Designing a minibinder against a DUF2007 domain protein, one trial at a time

The target is a DUF2007 domain-containing protein from the bacterium Halovibrio, and the sequence used here may be just one domain of it. DUF stands for "domain of unknown function".

Target sequence: MTQVVSATYNSTMQAVNAYDELISMDFPREKVFFDKDANVVKVIVPDPGQREAQEMLNRHEPVDVQITPYEE

The binder is a minibinder of 77 residues, whose first and third helices do most of the contacting.

Starting binder: MSEKDKRALRKNFDWLVRRFKSFVKNIPSKVTESDIKIFEAFKNSYKAVMKSGSEEDLEKIRAYKRRFLRIISRLSQ

In silico complex, binder last:
């Protein structure tokens, strides 16, 4: 099962730091999305990768994290 | 650069430095001279952006951080 892990941050720097970590730690760039204006970072992961994605996103102190099923 | 941004950058920097120093202590045979040079460049870029706050220095630290993160990823294996 593939899921979307979406994190919202209080500052652009926090969001940038989370994004940079994800794309540097073997998450494919096409599966990582950054909405700079909203300070939201999203990553599409299969279930085995969900825990690592959450740990990386949470490291940067998000104000909200949502996990939803992946849909087109 | 806002105070919130400085705090976020400092926390991220401190965590990465501690993690790299842990690798140097625990698995020194895996740490290369090139790794150390990149670590020093990353530290210098941090000092620069914390002093200037400029967009140019922000772009520089992001580039050095990406290179440094790849080292951390490799050492974490």
């Amino acid at each position: 099962m593939t899921q979307v892990v979406s994190a919202t941050y209080n500052s652009t720097m926090q969001a940038v730091n989370a994004y940079d970590e994800l794309i540097s730690m073997d998450f494919p760039r096409e599966k990582v999305f950054f909405d700079k204006d909203a300070n939201v970072v999203k990553v599409i992961v299969p279930d085995p990768g969900q825990r690592e994605a959450q740990e990386m996103l949470n490291r940067h102190e998000p104000v909200d994290v949502q996990i939803t099923p992946y849909e087109e | 650069m806002s105070e919130k941004d400085k705090r976020a950058l400092r926390k991220n920097f401190d965590w990465l430095v501690r993690r790299f120093k842990s690798f140097v202590k625990n698995i020194p045979s895996k740490v290369t001279e090139s790794d150390i040079k990149i670590f020093e460049a990353f530290k210098n870029s941090y000092k620069a952006v914390m002093k200037s706050g400029s967009e140019e220095d922000l772009e520089k630290i992001r580039a050095y951080k990406r290179r440094f993160l790849r080292i951390i990823s490799r050492l974490s294996q």

The site centers on a target helix running from about T12 to S24, with the loop residues N10, S11 and M25 at its ends and R59, H60 and E61 alongside. It is a mixed surface. M13, V16, I23 and M25 are greasy, D20, E21 and E61 are negative, R59 is positive, and N17 is polar.

In the starting design, binder helix 1 places D5 and A8 against target M13, N12 against N17, W15 against R59, and K11 in a salt bridge with E61. Binder helix 3 pairs both R62 and K65 with D20, while L69 lies against D20 and S24, and I72 and S73 cover M25.

Structures and outcomes alike are computed, not measured: a structure prediction model rates each interface, and the ratings are compared. Each trial mutates the template, meaning the best design so far, and only a variant predicted to be better replaces it.

Trial 1. What happens when helix 1 of the binder takes three mutations at once, D5->M, L9->W and W15->D?

Prediction: the triple mutant is expected to be a weaker binder, so the template stays. In the template, D5 rests on target M13, L9 only grazes M13 and N17, and W15 covers R59. The model finds no pose for the variant that it trusts, so its new contacts are unknown and the loss can't be assigned to any one mutation.

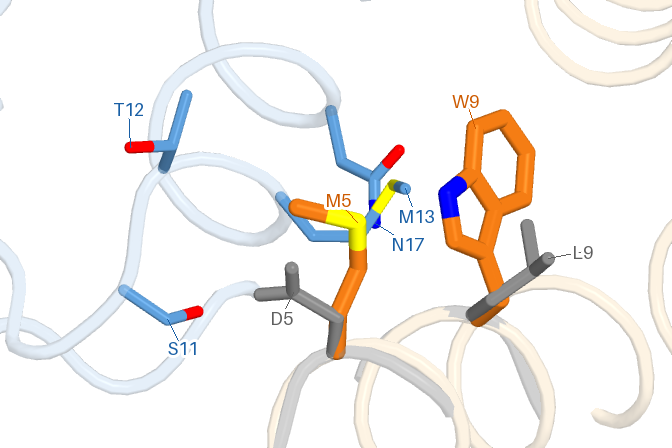
D5->M and L9->W near target residues S11, T12, M13 and N17, with the old side chains gray, the new ones orange, the target blue, and the variant laid onto the earlier design's pose. The close-ups each come from a single predicted structure, whose polar contacts are dashed; the text goes by what most predictions agree on, which may be fewer bonds.

Trial 2. What do K4->E and W15->Y on helix 1 do, combined with L69->I on helix 3?

Prediction: no real change in binding is expected, and the template is kept. Residue 4 brushes N10 and S11 with either side chain. Y15 stays against R59 and adds a hydrogen bond to it, probably because tyrosine is also aromatic but carries a hydroxyl. I69 touches E21 and S24, where L69 touched D20 and S24.

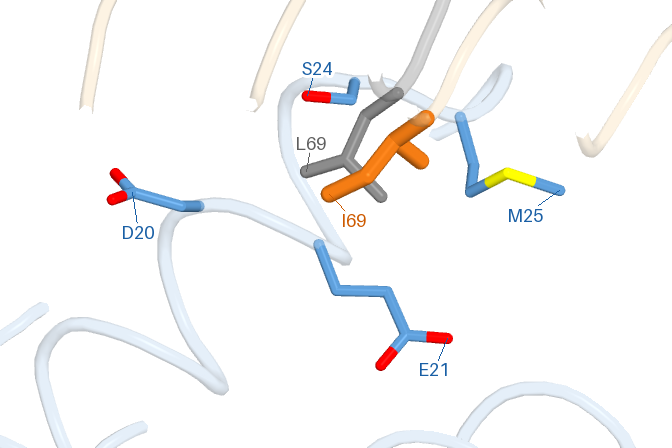
L69->I beside target residues D20, E21, S24 and M25.

Trial 3. K65 on helix 3 has a salt bridge with D20 and a hydrogen bond to N17. What does K65->Y do?

Prediction: Y65 is expected to make a far stronger binder, and it joins the template. The salt bridge goes, but Y65 lies against both N17 and D20 and hydrogen-bonds to the backbone of N17. A likely reason is that tyrosine offers a broad aromatic face as well as a polar group, while R62 still supplies a positive charge for D20. Nearby, R7 now pairs with E61 and N12 hydrogen-bonds to R59.

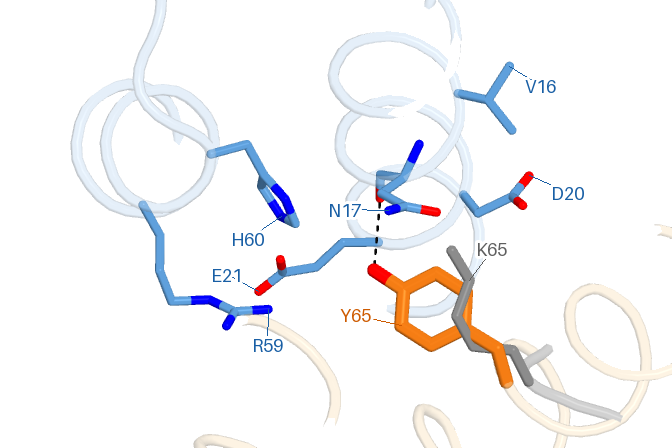
K65->Y among target residues V16, N17, D20, E21, R59 and H60.

Trial 4. Does K30->R, in a loop of the binder, matter?

Prediction: this variant is expected to bind about as well as the template, which doesn't change. Neither side chain has a lasting contact with the target, and both are positively charged, which probably explains the flat result. The R7 salt bridge with E61 disappears from the model, without visible cost.

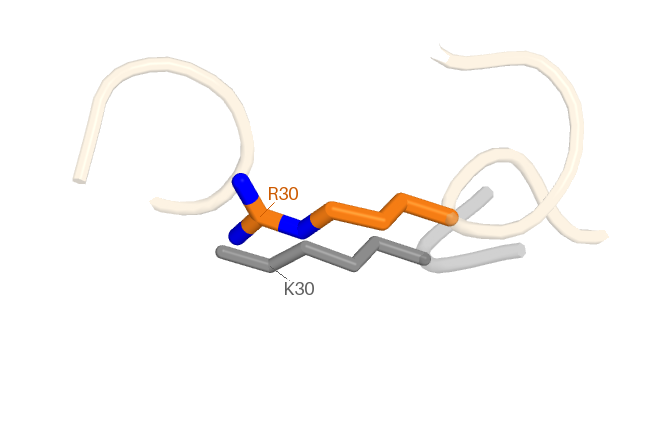
K30->R, with no target residue close enough to be drawn.

Trial 5. What if helix 1 takes L9->Q and W15->R together?

Prediction: the pair is expected to be neither stronger nor weaker, and it isn't carried forward. Q9 settles on M13, which L9 barely reached, and D5 gains a hydrogen bond to S11. R15 forms a salt bridge with E21 but sits near R59, another positive charge, so its gain and its cost may roughly cancel. The R7 contact with E61 and the N12 contact with R59 are lost.

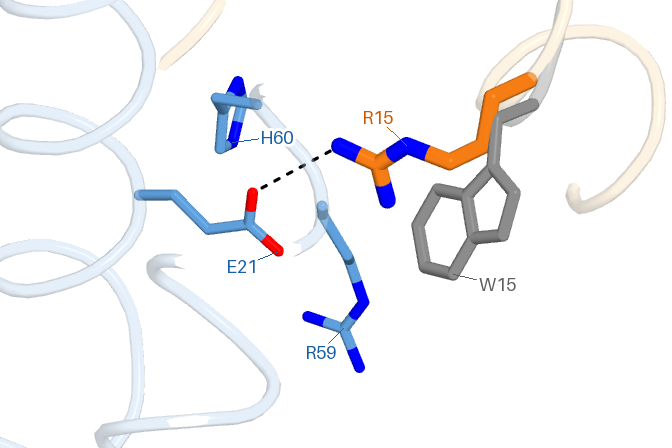
W15->R near target residues E21, R59 and H60.

Trial 6. How does the binder respond to L9->F on helix 1 with R62->K on helix 3?

Prediction: a far weaker binder is expected, and the template stands. R62 had been lying against V16 and D20 and pairing with D20. In the variant the whole binder sits differently, and neither F9 nor K62 keeps a steady contact. Lysine is positive too, so charge alone doesn't account for the fall, and the two mutations can't be separated.

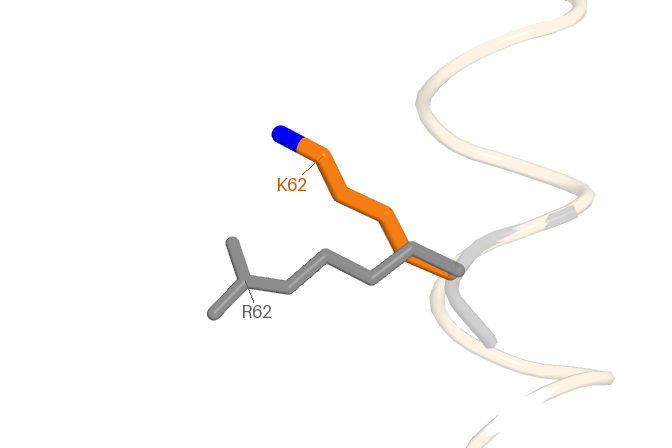
R62->K, with the old binder laid onto the new pose and no target residue close enough to be drawn.

Trial 7. What comes of W15->R on helix 1 with L69->I on helix 3?

Prediction: binding is expected to stay level, and neither mutation is kept. R15 still lies against R59 despite the matching charges, and I69 meets E21 and S24 just as L69 did. D5 gains a hydrogen bond to the backbone of M13, and A8 now touches M13 and Q14. Against that, K11 and R7 let go of E61, and N12 loses R59. The swap at 69 is probably quiet because both side chains are greasy and similar in size.

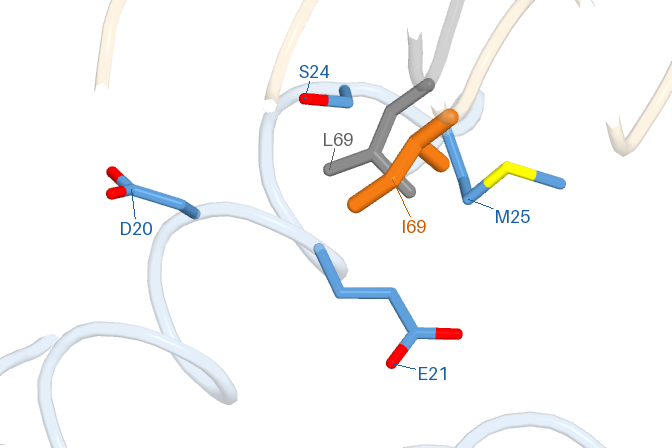
L69->I beside target residues D20, E21, S24 and M25.

Trial 8. And L9->Q with L69->I, leaving W15 alone?

Prediction: this pair is expected to be a stronger binder, and both mutations enter the template. Q9 lies on M13 and hydrogen-bonds to N17, perhaps because glutamine has a polar end that leucine lacks. D5 now hydrogen-bonds to S11 and to the backbone of T12 and M13. I69 keeps the contacts L69 had. That makes position 9 the more visible change, though the two were not tested apart. Contacts from R7 and K11 to E61 are lost.

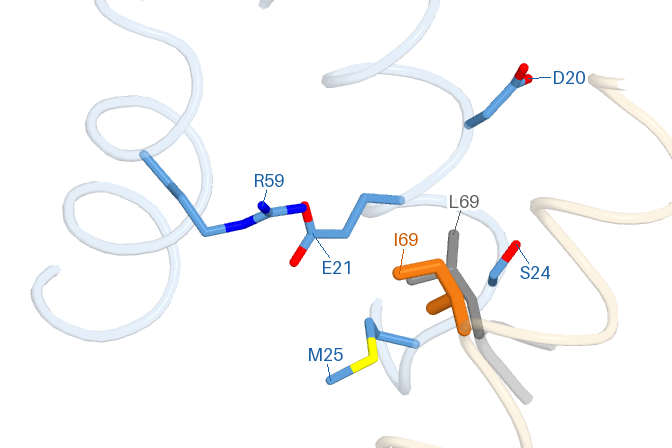
L69->I among target residues D20, E21, S24, M25 and R59.

Trial 9. Position 65 again: can another ring do the job, with Y65->H?

Prediction: H65 is expected to make a weaker binder, so Y65 stays. Histidine still touches N17 but loses the hydrogen bond to its backbone and the contact with D20. Its smaller ring probably covers less of the target. Q9 also loses its hydrogen bond to N17, while A8 gains M13.

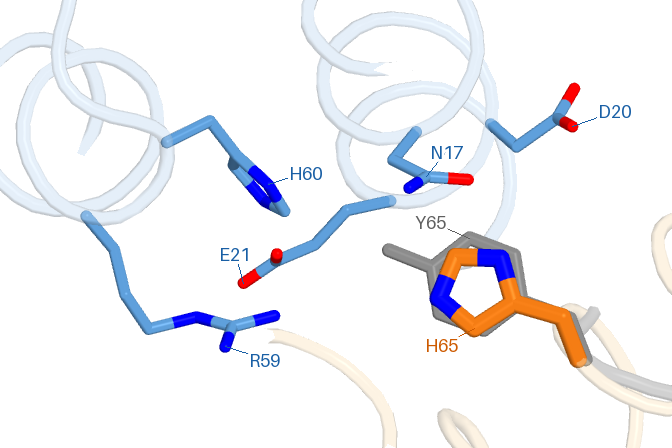
Y65->H near target residues N17, D20, E21, R59 and H60.

Trial 10. What do Q9->A, R66->Q and I69->S do together?

Prediction: the triple mutant is expected to be far weaker, and the template holds. Before the change, Q9 holds M13 and N17, R66 lies on D20 and I23 with a salt bridge to D20, and I69 covers E21 and S24. The model has no trustworthy pose for the variant. Neutral glutamine can't replace the salt bridge, which may be part of the loss, but the shares of the three are unknown.

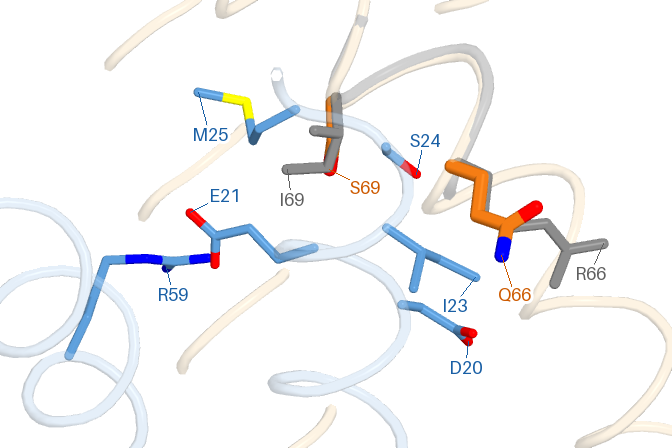
R66->Q and I69->S near target residues D20, E21, I23, S24, M25 and R59, with the variant laid onto the earlier design's pose.

Trial 11. What about R62->E with I69->V, both on helix 3?

Prediction: this one, too, is expected to bind far more weakly, and it is dropped. R62 had touched V16 and paired with D20. E62 has no steady contact, V69 only grazes P48, and the binder has moved to a different pose. A negative side chain facing D20 would be repelled, which is a plausible reason for the shift.

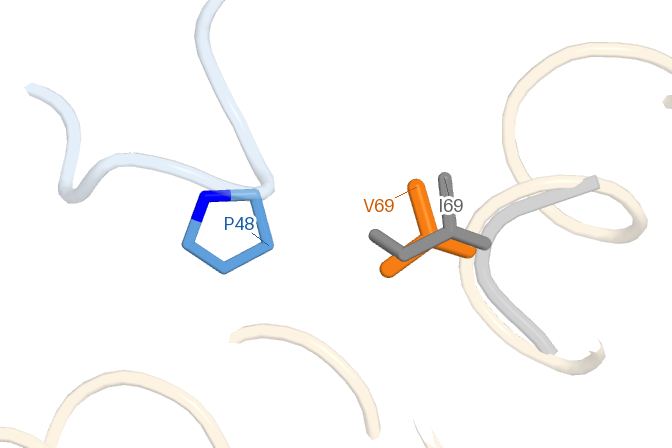
I69->V near target residue P48, with the old binder laid onto the new pose.

Trial 12. What does I69->V do by itself?

Prediction: the single mutant is expected to be on a par with the template, which keeps I69. V69 touches E21 and M25, where I69 touched E21 and S24. Valine is slightly smaller but just as greasy, which probably suits this patch. The result also makes R62->E the likelier source of the loss in trial 11.

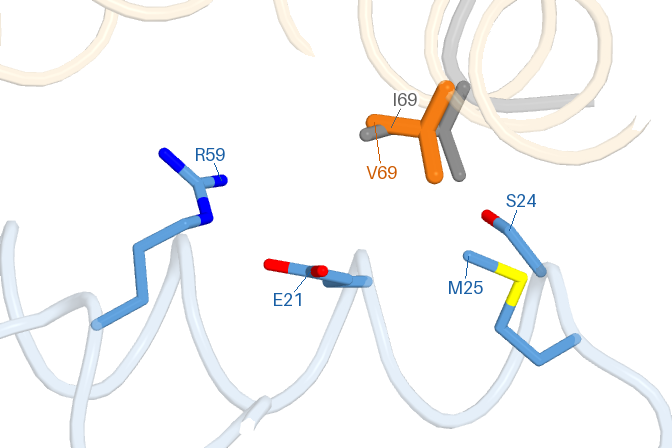
I69->V beside target residues E21, S24, M25 and R59.

Trial 13. Helix 2 has had no part in the contacts so far. What does V49->F do there?

Prediction: F49 is expected to give a stronger binder and becomes part of the template. V49 had no steady contact, while F49 just reaches M13, plausibly because phenylalanine is larger and also greasy. On helix 1, A8 now touches M13 and N12 touches N17.

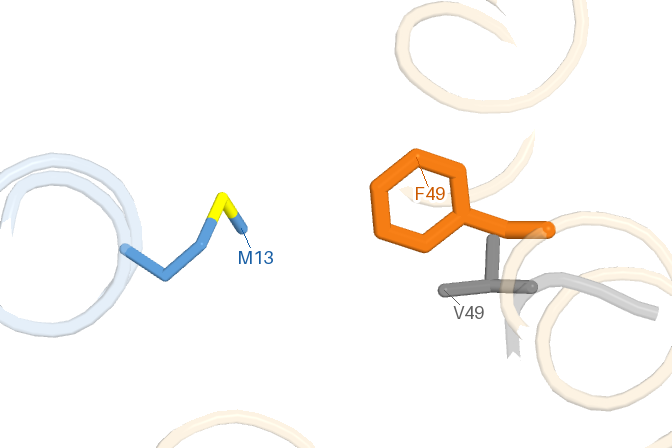
V49->F near target residue M13.

Trial 14. Can three positions away from the target matter: S2->P, F23->L and I61->H?

Prediction: together they are expected to make a stronger binder, and all three are kept. None of these residues has a steady contact before or after. K4 gains S11 but loses its hydrogen bond to N10, and A8 loses M13. The contacts don't explain the gain, and nothing shows which mutation brings it.

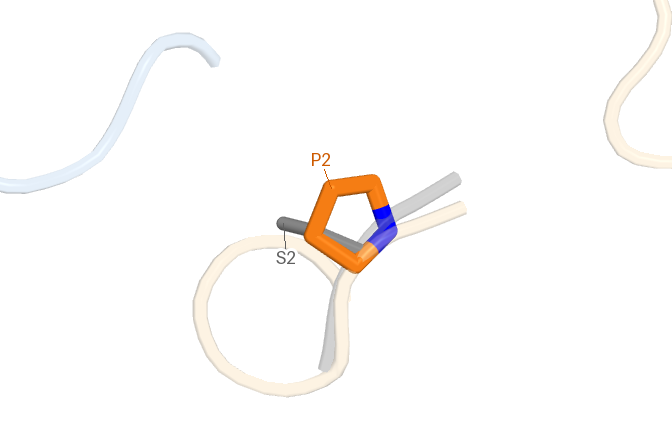
S2->P, with no target residue close enough to be drawn.

Trial 15. What happens with D5->R and A8->R on helix 1 and I69->D on helix 3?

Prediction: a far weaker binder is expected, and the template is untouched. D5 had hydrogen bonds to S11 and to the backbone of T12 and M13, A8 lay on Q14, and I69 covered E21, S24 and M25. In the variant's different pose, R5 and D69 hold nothing steadily and R8 only grazes M1. A negative D69 would suit neither E21 nor greasy M25, though the blame can't be divided.

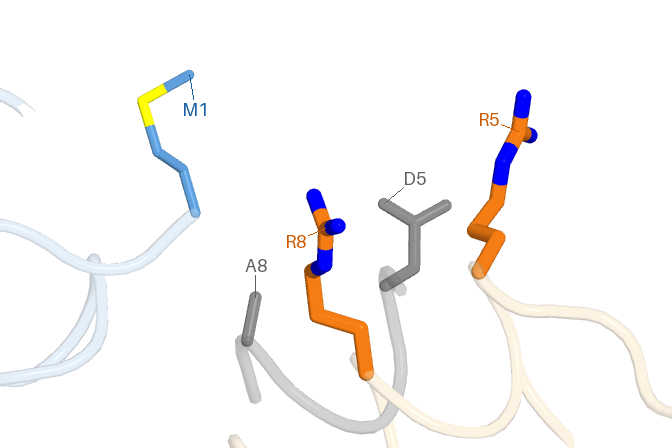
D5->R and A8->R near target residue M1, with the old binder laid onto the new pose.

Trial 16. Are gentler changes at the same helix 1 positions, D5->H and A8->N, tolerated?

Prediction: this pair is also expected to be far weaker, so D5 and A8 remain. The model settles on no reliable pose, leaving the new contacts unknown. Histidine lacks aspartate's negative charge and may not keep D5's hydrogen bonds, but the share owed to A8->N is unclear.

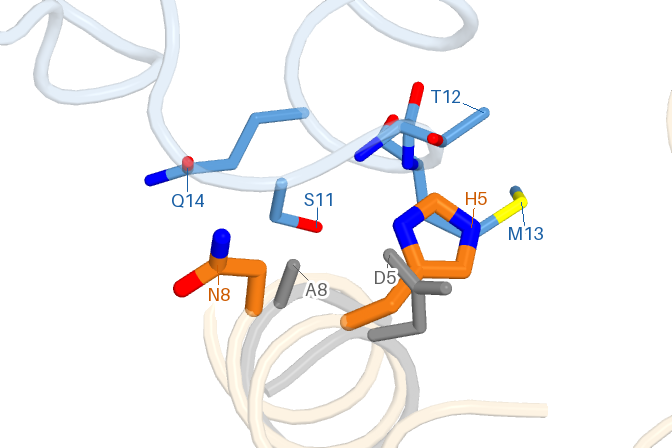
D5->H and A8->N near target residues S11, T12, M13 and Q14, with the variant laid onto the earlier design's pose.

Trial 17. Does reversing a charge with E56->K, on helix 3, change anything?

Prediction: the mutant is expected to match the template, which stays as it is. Neither E56 nor K56 has a steady contact with the target, so the new charge probably sits too far away to matter.

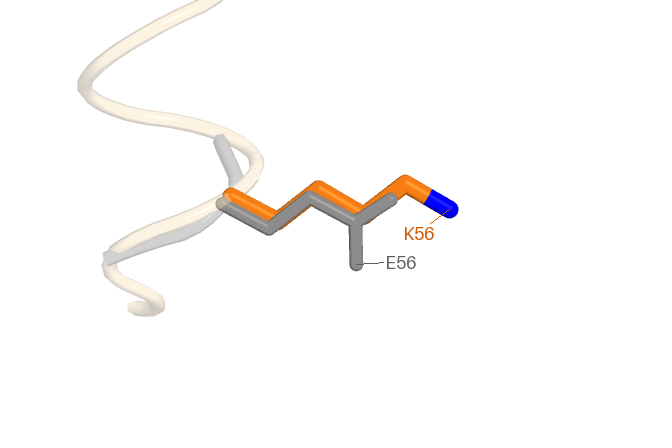
E56->K, with no target residue close enough to be drawn.

Trial 18. What do Q9->K on helix 1 and R70->S on helix 3 do together?

Prediction: the double mutant is expected to be far weaker, and it is rejected. K9 keeps the contact with M13 and the hydrogen bond to N17. S70 swaps R70's contact with S24 for a hydrogen bond to that residue's backbone, and A8 gains M13. Serine is much smaller than arginine, but the contacts listed don't account for so large a drop.

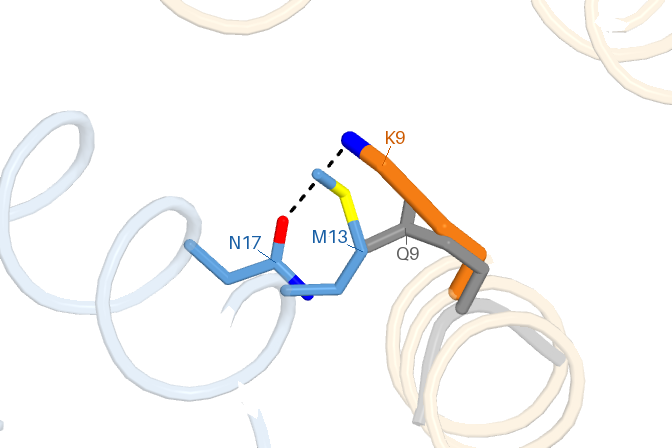
Q9->K near target residues M13 and N17.

The best design is therefore the template from trial 14, carrying S2->P, L9->Q, F23->L, V49->F, I61->H, K65->Y and L69->I. It is predicted to be a far stronger binder than the start, though whether it binds at all is untested.

Final binder: MPEKDKRAQRKNFDWLVRRFKSLVKNIPSKVTESDIKIFEAFKNSYKAFMKSGSEEDLEKHRAYYRRFIRIISRLSQ

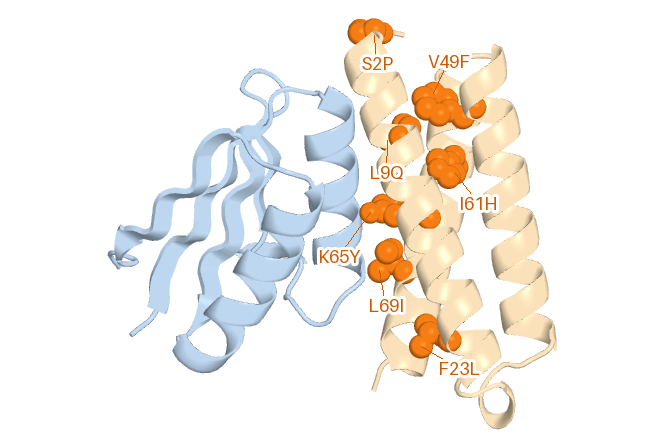
The whole final complex, with the target pale blue, the binder pale orange, and the side chains that differ from the start shown as orange spheres.

What does this target want from a binder? The predictions favor a tyrosine at position 65, set against N17 and D20. It is the clearest lesson, since lysine and histidine were each compared with it directly and both came out weaker.

Around it, they favor arginine at 62 and 66 to pair with D20. Glutamate at 62 looks especially poor, and lysine there fell in a pair. Position 69 wants a greasy side chain over E21, S24 and M25: leucine, isoleucine and valine all serve, while serine and aspartate appeared only in variants that fell badly.

On helix 1, the predictions favor keeping D5, which hydrogen-bonds around S11 to M13, next to a small A8. They also favor glutamine at 9, able to meet both M13 and N17, though every test of these three positions came with other mutations. Position 15, over R59, is more forgiving: tyrosine and arginine held level, and aspartate fell only as part of a trio. Phenylalanine at 49 adds a little greasy reach toward M13.

Above all, avoid placing negative charge against D20 and E21, or stripping several contacts at once. Positions far from the target are often quiet, as 30 and 56 were, but the trio at 2, 23 and 61 shows that they can still shift a prediction for reasons the contacts don't reveal.